The target, a nuclear transport factor 2 family protein from Betaproteobacteria, had the sequence: MPSPEQVVQAQLDAYNARDLDALLACYAADACMYAYPATLVAQGHAAIRERMRLRFAEPDLHAELRRRVVLGEVVIDDEIVTRNFPEGRGTQAMTMIYRVADGRIIDASVIAGTPVLDER

The starting design, a 90-residue minibinder, had the sequence: MIEEEYEELKKLAKKYGFESMVKALKEATGEAAKQSVIPLFYYEALEKGMSKEKALEIVRLMVRVFGVDPDIVDELEAMSAEELRRIFDF

Folding the sequences together gives this model.
């Protein structure tokens, strides 16, 4: 059974590869995603798939891991994500808080920073 | 039972390009899972230029077809585009 860190790393790799099936394999069947602190934004594989479909359509999408903290079954990733916003390409700082059980992510909470657009 | 409304929803999904959301609603197990898909449809529809009135009409149909608590309609109607973007665009 993969460690919490191994599961979260596999999720990041799948995200950067835009591999929906590999990404969903990292999540429990009833996993929840939240906008911090507690706004539910997706529950279950069907909803997570649709959410990721929208994100994976962005041609420059890439999450760069800056720092990771592992605290038992909790993994916290500080990332800089390259995004294609309606206003243009830019970056967005994101803190992801994952809880892992039985080798699967059971919930993920996202703290999103203010986007910073690239200079022209 | 509600097959006529489901067929209408499928026709609208083909017309406006949201078939994957209808599939996700069908596959979702439980109320919370379905409730997490409907706001995502609404956000994407508005971002792609659908009118608020048409988007809410489709949300009401989704609520009836999938048996979701109708309070979500009023909740979404009360949200501004900026509020939706802050919650769903990350």
């Amino acid at each position: 059974m993969p460690s919490p860190e191994q599961v979260v790393q596999a999720q990041l790799d799948a995200y950067n590869a835009r591999d929906l099936d590999a990404l969903l394999a990292c999540y429990a069947a009833d996993a929840c995603m939240y906008a911090y602190p507690a706004t539910l934004v997706a529950q279950g594989h069907a909803a997570i798939r649709e959410r990721m479909r929208l994100r994976f359509a962005e041609p420059d999408l890439h999450a760069e891991l800056r720092r990771r903290v592992v605290l038992g079954e909790v993994v916290i990733d500080d990332e800089i994500v390259t995004r294609n916003f309606p206003e243009g390409r830019g970056t967005q700082a994101m803190t992801m808080i994952y809880r892992v059980a039985d080798g699967r992510i059971i919930d993920a909470s996202v703290i999103a920073g203010t986007p910073v657009l690239d200079e022209r | 039972m509600i097959e006529e409304e489901y067929e209408e929803l499928k026709k609208l999904a083909k017309k406006y390009g949201f078939e994957s959301m209808v599939k996700a609603l069908k596959e979702a197990t439980g109320e919370a899972a379905k409730q997490s898909v409907i706001p995502l449809f609404y956000y994407e529809a508005l971002e792609k230029g659908m009118s608020k009135e048409k988007a809410l009409e489709i949300v009401r149909l989704m609520v009836r077809v999938f048996g979701v608590d109708p309070d979500i309609v009023d909740e979404l109607e009360a949200m501004s585009a900026e509020e939706l973007r802050r919650i769903f665009d990350f």

The site spanned a helical stretch of the target from A46 to R55, neighbouring strands, and a loop bearing P86 and E87. Binder helices 2 and 3 lay against the helical stretch and target A42 and Q43, while helix 6 and the C-terminal tail reached the loop, target R51, R55 and R83, and several nonpolar strand residues. All structures and outcomes here were predicted computationally, and none was tested by experiment. Each design was made from the running best and compared with it, and all changes refer to the binder.

Design 1 carried P39->S/E44->T/F90->T, and computed binding went down sharply. Binder P39 had made no lasting contact, but E44 had formed a salt bridge with target R53 and rested on L54, and the binder's F90 had lain against target A35, M94, V110 and A112. The variant could not be placed reliably on the target, and the loss could not be assigned to any single change.

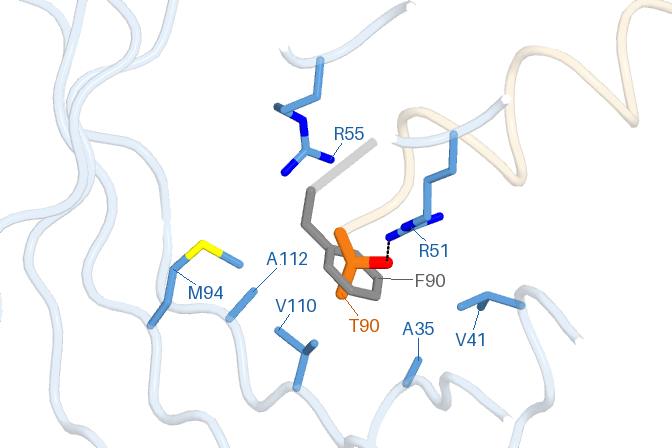
Binder F90->T with target A35, V41, R51, R55, M94, V110 and A112, the old side chain in gray, the new one in orange and target residues in blue. Throughout, dashed lines are the polar contacts of just the one model drawn; the text counts only contacts that most of the models share.

Design 2, M21->Q/E27->I/D89->L, was strongly disfavored by the calculation. Binder M21 had leaned on target E50, binder E27 had grazed target A46, and binder D89 had formed salt bridges with target R55 and R83. No dependable binding mode emerged. Leucine cannot pair with arginines as a carboxylate does, a plausible cost, although the other changes may have contributed.

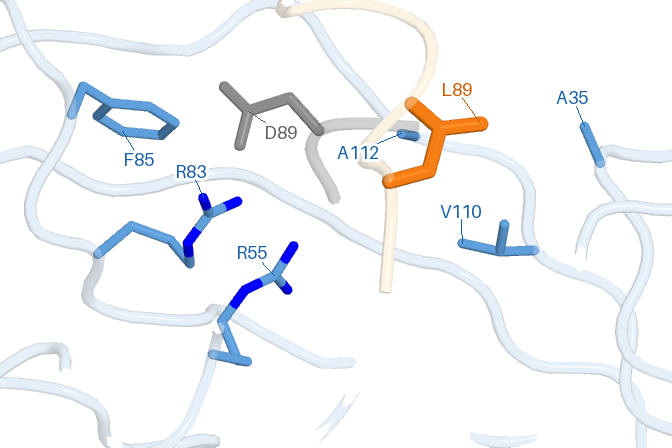
Binder D89->L with target A35, R55, R83, F85, V110 and A112.

With A32->K in design 3, predicted binding was improved. Like the alanine before it, the lysine in helix 3 only brushed target L40 and Q43, so the contacts did not explain the gain. Its longer side chain may have offered more reach across these strand residues. This design became the running best.

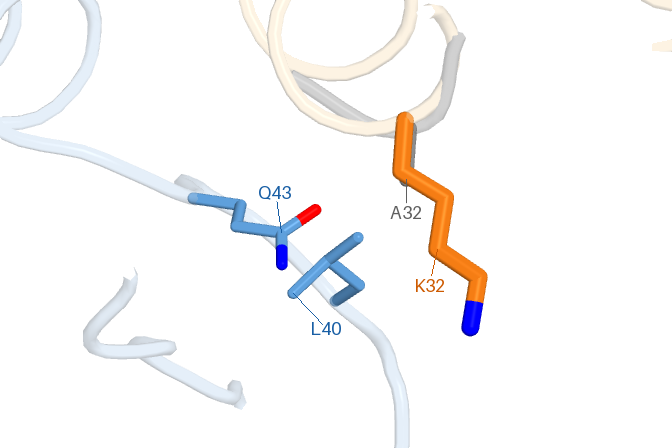
Binder A32->K with target L40 and Q43.

Design 4 introduced A33->F, which greatly reduced predicted binding. The backbone of binder A33, in helix 3, had been hydrogen-bonded to target Q43, whereas the variant had no well-defined position on the target. A backbone this close to the target probably left too little room for an aromatic ring.

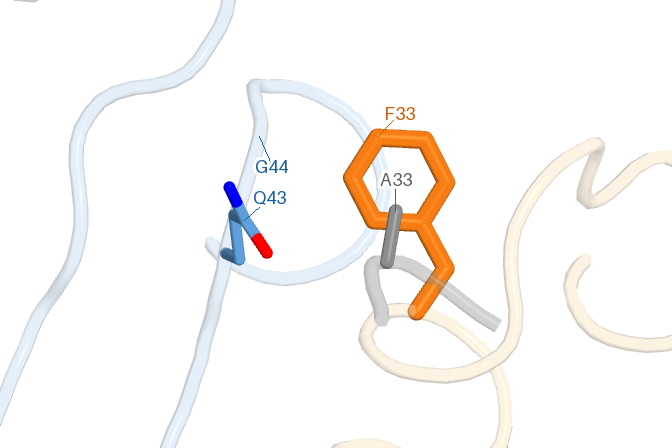
Binder A33->F with target Q43 and G44.

In design 5, A24->G, computed binding went down. Binder A24, in helix 2, had nestled against target A46 and E50. Glycine kept only a marginal contact with A46, and binder L40 also lost its packing against target L54. The alanine methyl group apparently filled a useful space between the helices, and glycine may also have made helix 2 less stable.

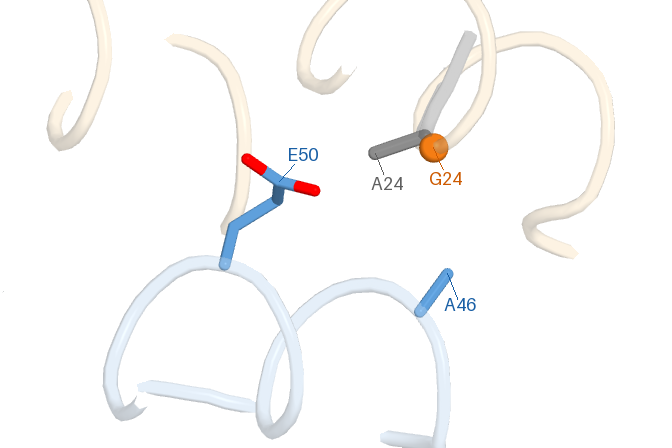
Binder A24->G with target A46 and E50.

The change E44->Q in design 6 left predicted binding essentially unchanged. Glutamine at this helix 3 position still lay against target L54 but, being neutral, gave up the salt bridge with target R53. That charge pair therefore seemed to add little, as is common for salt bridges open to water. Design 3 remained the running best.

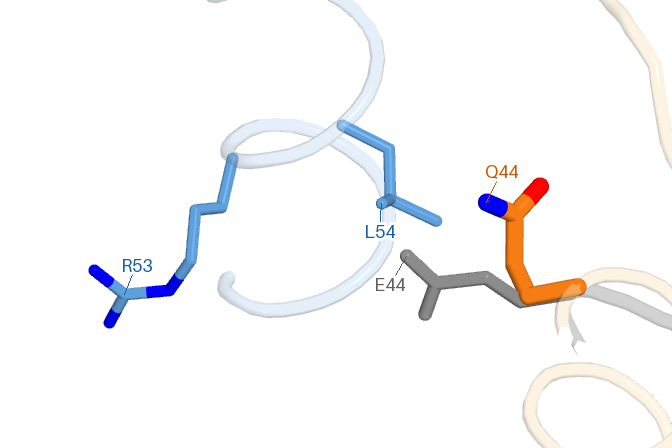
Binder E44->Q with target R53 and L54.

Design 7 combined M21->A/V37->I/E44->T and was favored by the calculation. Binder A21 only skimmed target E50, against which methionine had packed, and binder T44 lost the salt bridge to target R53 and most of the contact with L54. Binder I37, in helix 3, sat on target A47 as valine had, while binder F90 regained packing against target A112. The larger isoleucine may have covered the small nonpolar A47 more fully, but its effect was not isolated. All three changes were carried forward in the new running best.

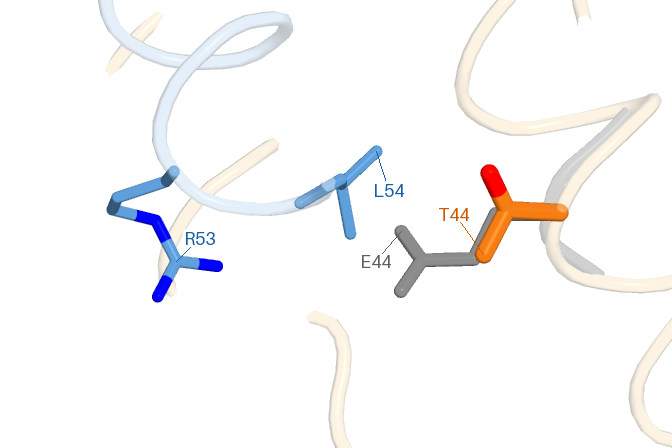
Binder E44->T with target R53 and L54.

For design 8, A33->N, predicted binding was much reduced. Binder A33 had both packed against target Q43 and bonded to it through the backbone, whereas asparagine formed a hydrogen bond to the backbone of target A47. Helix 6 contacts shifted too: binder F88 left target V41 and R51 for L54 and R55, and binder I87 took over the backbone bond to R51. Binder S36 also lost its contact with target L40. The new polar group seemed to draw the binder into a poorer register.

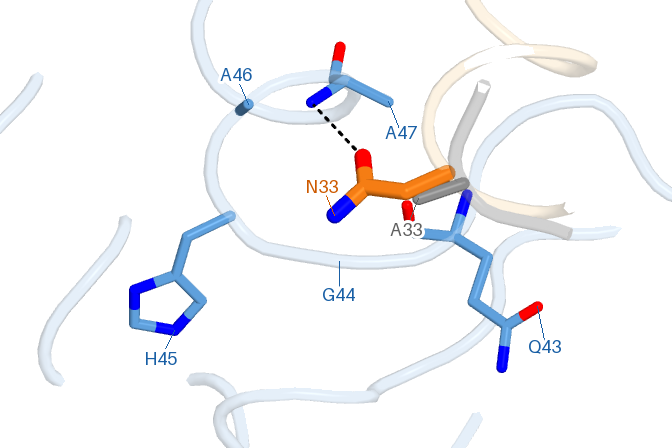
Binder A33->N with target Q43, G44, H45, A46 and A47.

Design 9 made the change A33->L, and computed binding fell steeply. The close fit of alanine against target Q43 gave way to a complex too uncertain to interpret. Aromatic, polar and aliphatic replacements had now all been disfavored, which suggested that position 33 was limited by size more than by polarity.

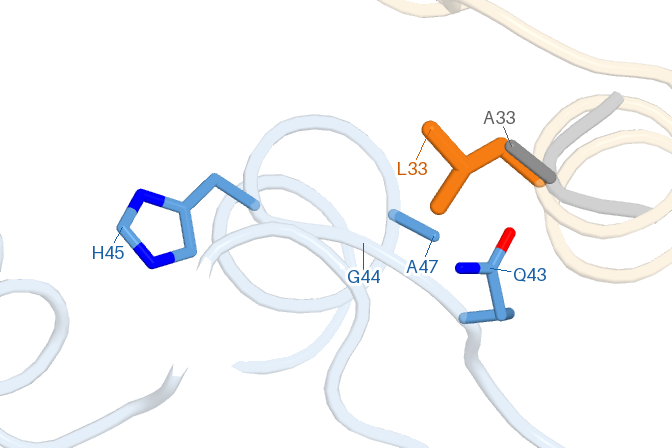
Binder A33->L, with the variant laid onto the earlier design's pose, beside target Q43, G44, H45 and A47.

Design 10 contained E27->L, which the calculation heavily disfavored. Binder E27, in helix 2, had scarcely reached target A46, and leucine made no persistent contact. Elsewhere, binder A33 no longer packed against target Q43. These small differences did not account for so large a drop, though a nonpolar side chain may have been poorly suited to the edge of the interface.

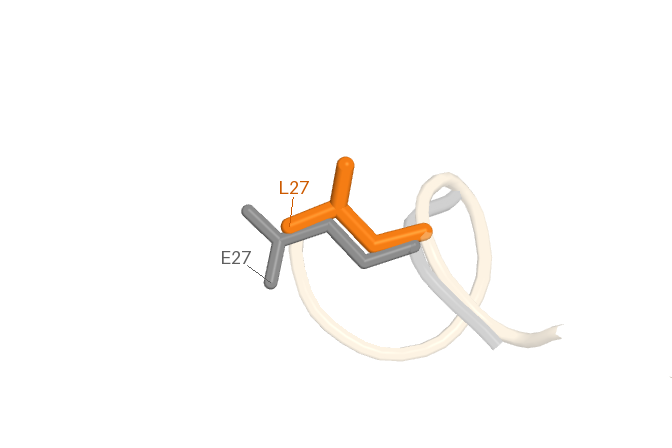
Binder E27->L, with the old binder laid onto the new pose and no target residue near enough to be drawn.

With E47->Q/F90->T in design 11, computed binding went up. Binder Q47, in helix 3, settled against target P86, which glutamate had only grazed. At the C-terminus, binder T90 gave up the phenylalanine's packing against target A35, R51, M94 and V110. It kept the contact with A112 and the backbone bond to R55, and it now hydrogen-bonded to R51 through its side chain instead of its backbone. A neutral amide may have suited a target loop bearing the acidic E87, and a hydroxyl is a natural partner for arginine, but the two effects were not separated. This design became the running best. It contained both E44->T and F90->T, so the loss in design 1 probably arose from P39->S or from the different sequence background.

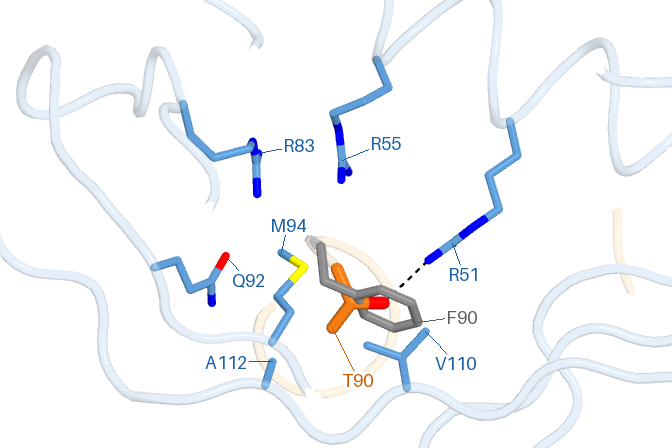
Binder F90->T with target R51, R55, R83, Q92, M94, V110 and A112.

Design 12, K54->L, made no appreciable difference to computed binding. Neither lysine nor leucine at this helix 4 position kept in contact with the target, consistent with a site outside the interface. The change was not retained.

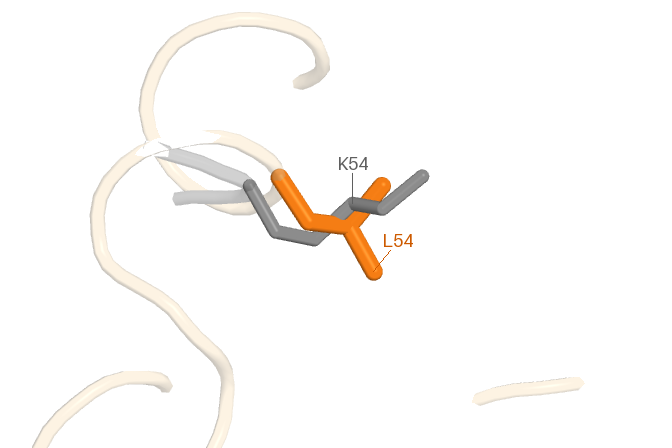
Binder K54->L, with no target residue near enough to be drawn.

In design 13, A21->L/E27->N/R85->G, predicted binding was greatly reduced. Binder L21 restored packing against target E50, but binder N27 lost the faint contact with target A46, and binder G85 lost the salt bridge with target E87. Among other shifts, binder S20 stopped packing against target R53, while binder T44 and I87 gained contact with target L54 and V41, respectively. The missing charge pair, a glycine in helix 6 or the replacement of E27 could each have been costly, and the added packing evidently did not compensate.

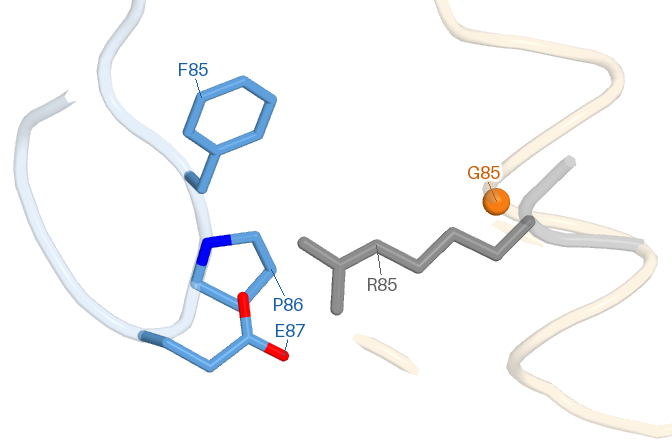
Binder R85->G with target F85, P86 and E87.

Design 14, K32->L, was strongly disfavored by the calculation. In the running best, binder K32 lay along target L40 and Q43, but with leucine no trustworthy arrangement of the complex was found. Since alanine had been workable and lysine better, the position may have accepted a slender, flexible chain with a charged tip more readily than a branched nonpolar one.

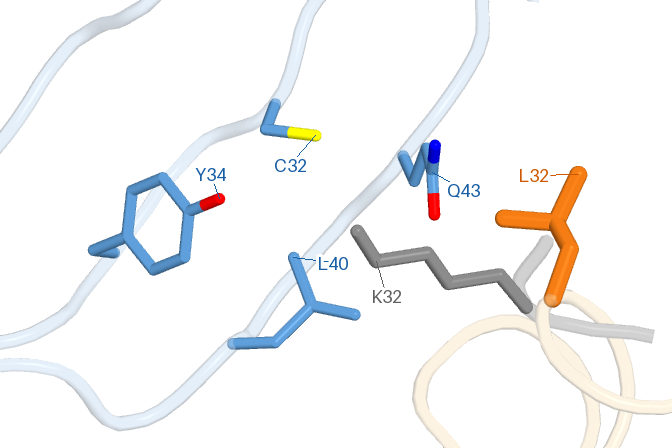
Binder K32->L with target C32, Y34, L40 and Q43.

Design 15 carried M1->N/A81->E/F88->A, and computed binding stayed about level. Binder positions 1 and 81 had no stable contact before or after. Binder F88 had rested on target V41 with a backbone bond to R51, whereas the backbone of A88 bonded to target R55. Binder I87 left target T39 and took over both former roles of F88, binder R86 gained a hydrogen bond to the backbone of target Y36, and binder T90 lost its bond to target R51. Neighbouring residues thus appeared to make up for the missing ring. Design 11 remained the running best.

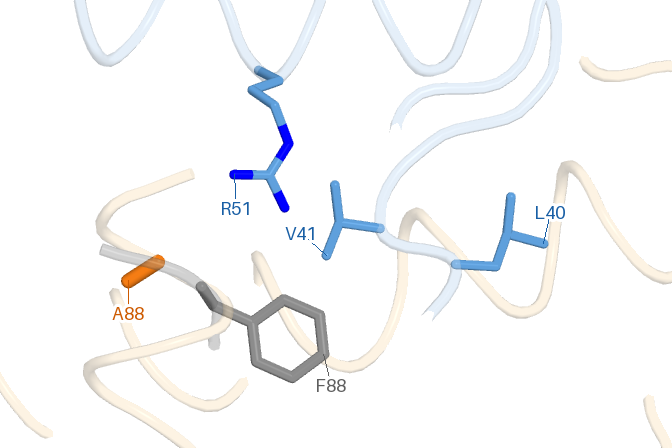
Binder F88->A with target L40, V41 and R51.

With S20->Y in design 16, computed binding dropped sharply. Binder S20, in helix 2, had hydrogen-bonded to target E50 and R53 and packed against R53, while tyrosine merely lay against E50. A new salt bridge from binder E27 to target R49 and a backbone bond from binder F88 to target R55 appeared, and binder T90 lost its contact with target A112. The bulky ring probably could not put its hydroxyl where serine had engaged the charged pair.

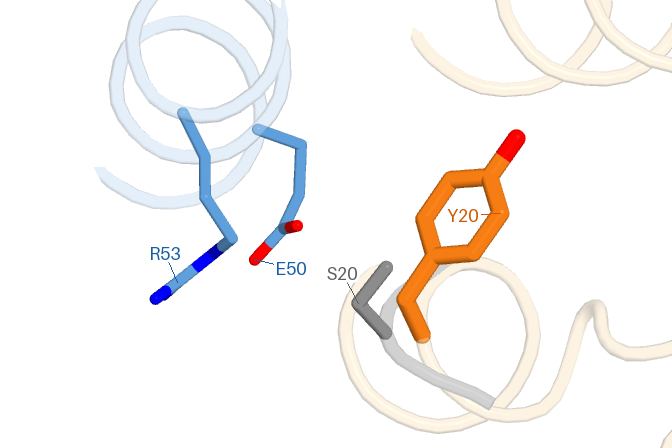
Binder S20->Y with target E50 and R53.

Design 11 was the best overall, and its predicted binding was greatly improved over the start, with a confidently modelled interface. It carried M21->A/A32->K/V37->I/E44->T/E47->Q/F90->T and had the sequence: MIEEEYEELKKLAKKYGFESAVKALKEATGEKAKQSIIPLFYYTALQKGMSKEKALEIVRLMVRVFGVDPDIVDELEAMSAEELRRIFDT

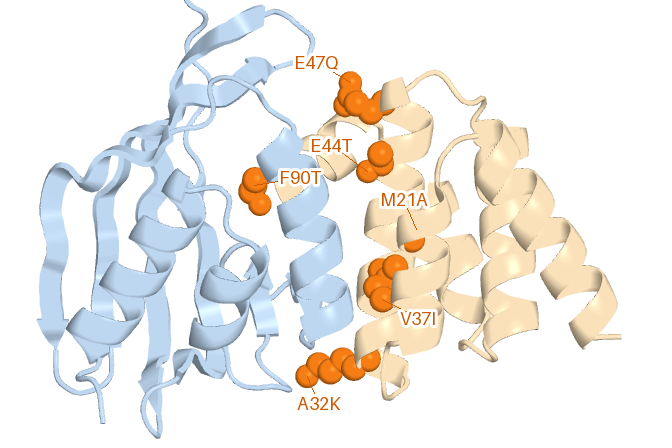
The whole final complex, with the target in pale blue, the binder in pale orange and the side chains that differ from the start as orange spheres.

Taken together, the predictions favored small binder residues where the helices came close to the target: serine at 20 to hydrogen-bond with target E50 and R53, alanine at 24 against target E50, and alanine at 33 against target Q43. They also favored lysine at 32, lying along target L40 and Q43. Binder S36, on the target strand around A42, and binder L40, against target E50, R51 and L54, formed part of the same interface but were never varied. Isoleucine at 37 over target A47, glutamine at 47 on target P86 and threonine at 90 beside target R51 were favored only in combined changes. The best design also kept complementary charges, with binder R85 facing target E87 and binder D89 facing target R55 and R83, though neither was changed alone. The salt bridge from position 44 and the aromatic rings at 88 and 90 appeared dispensable in the backgrounds tried. The predictions argued against bulk at binder position 20, larger side chains at 33, glycine at 24, and leucine at 27 or 32.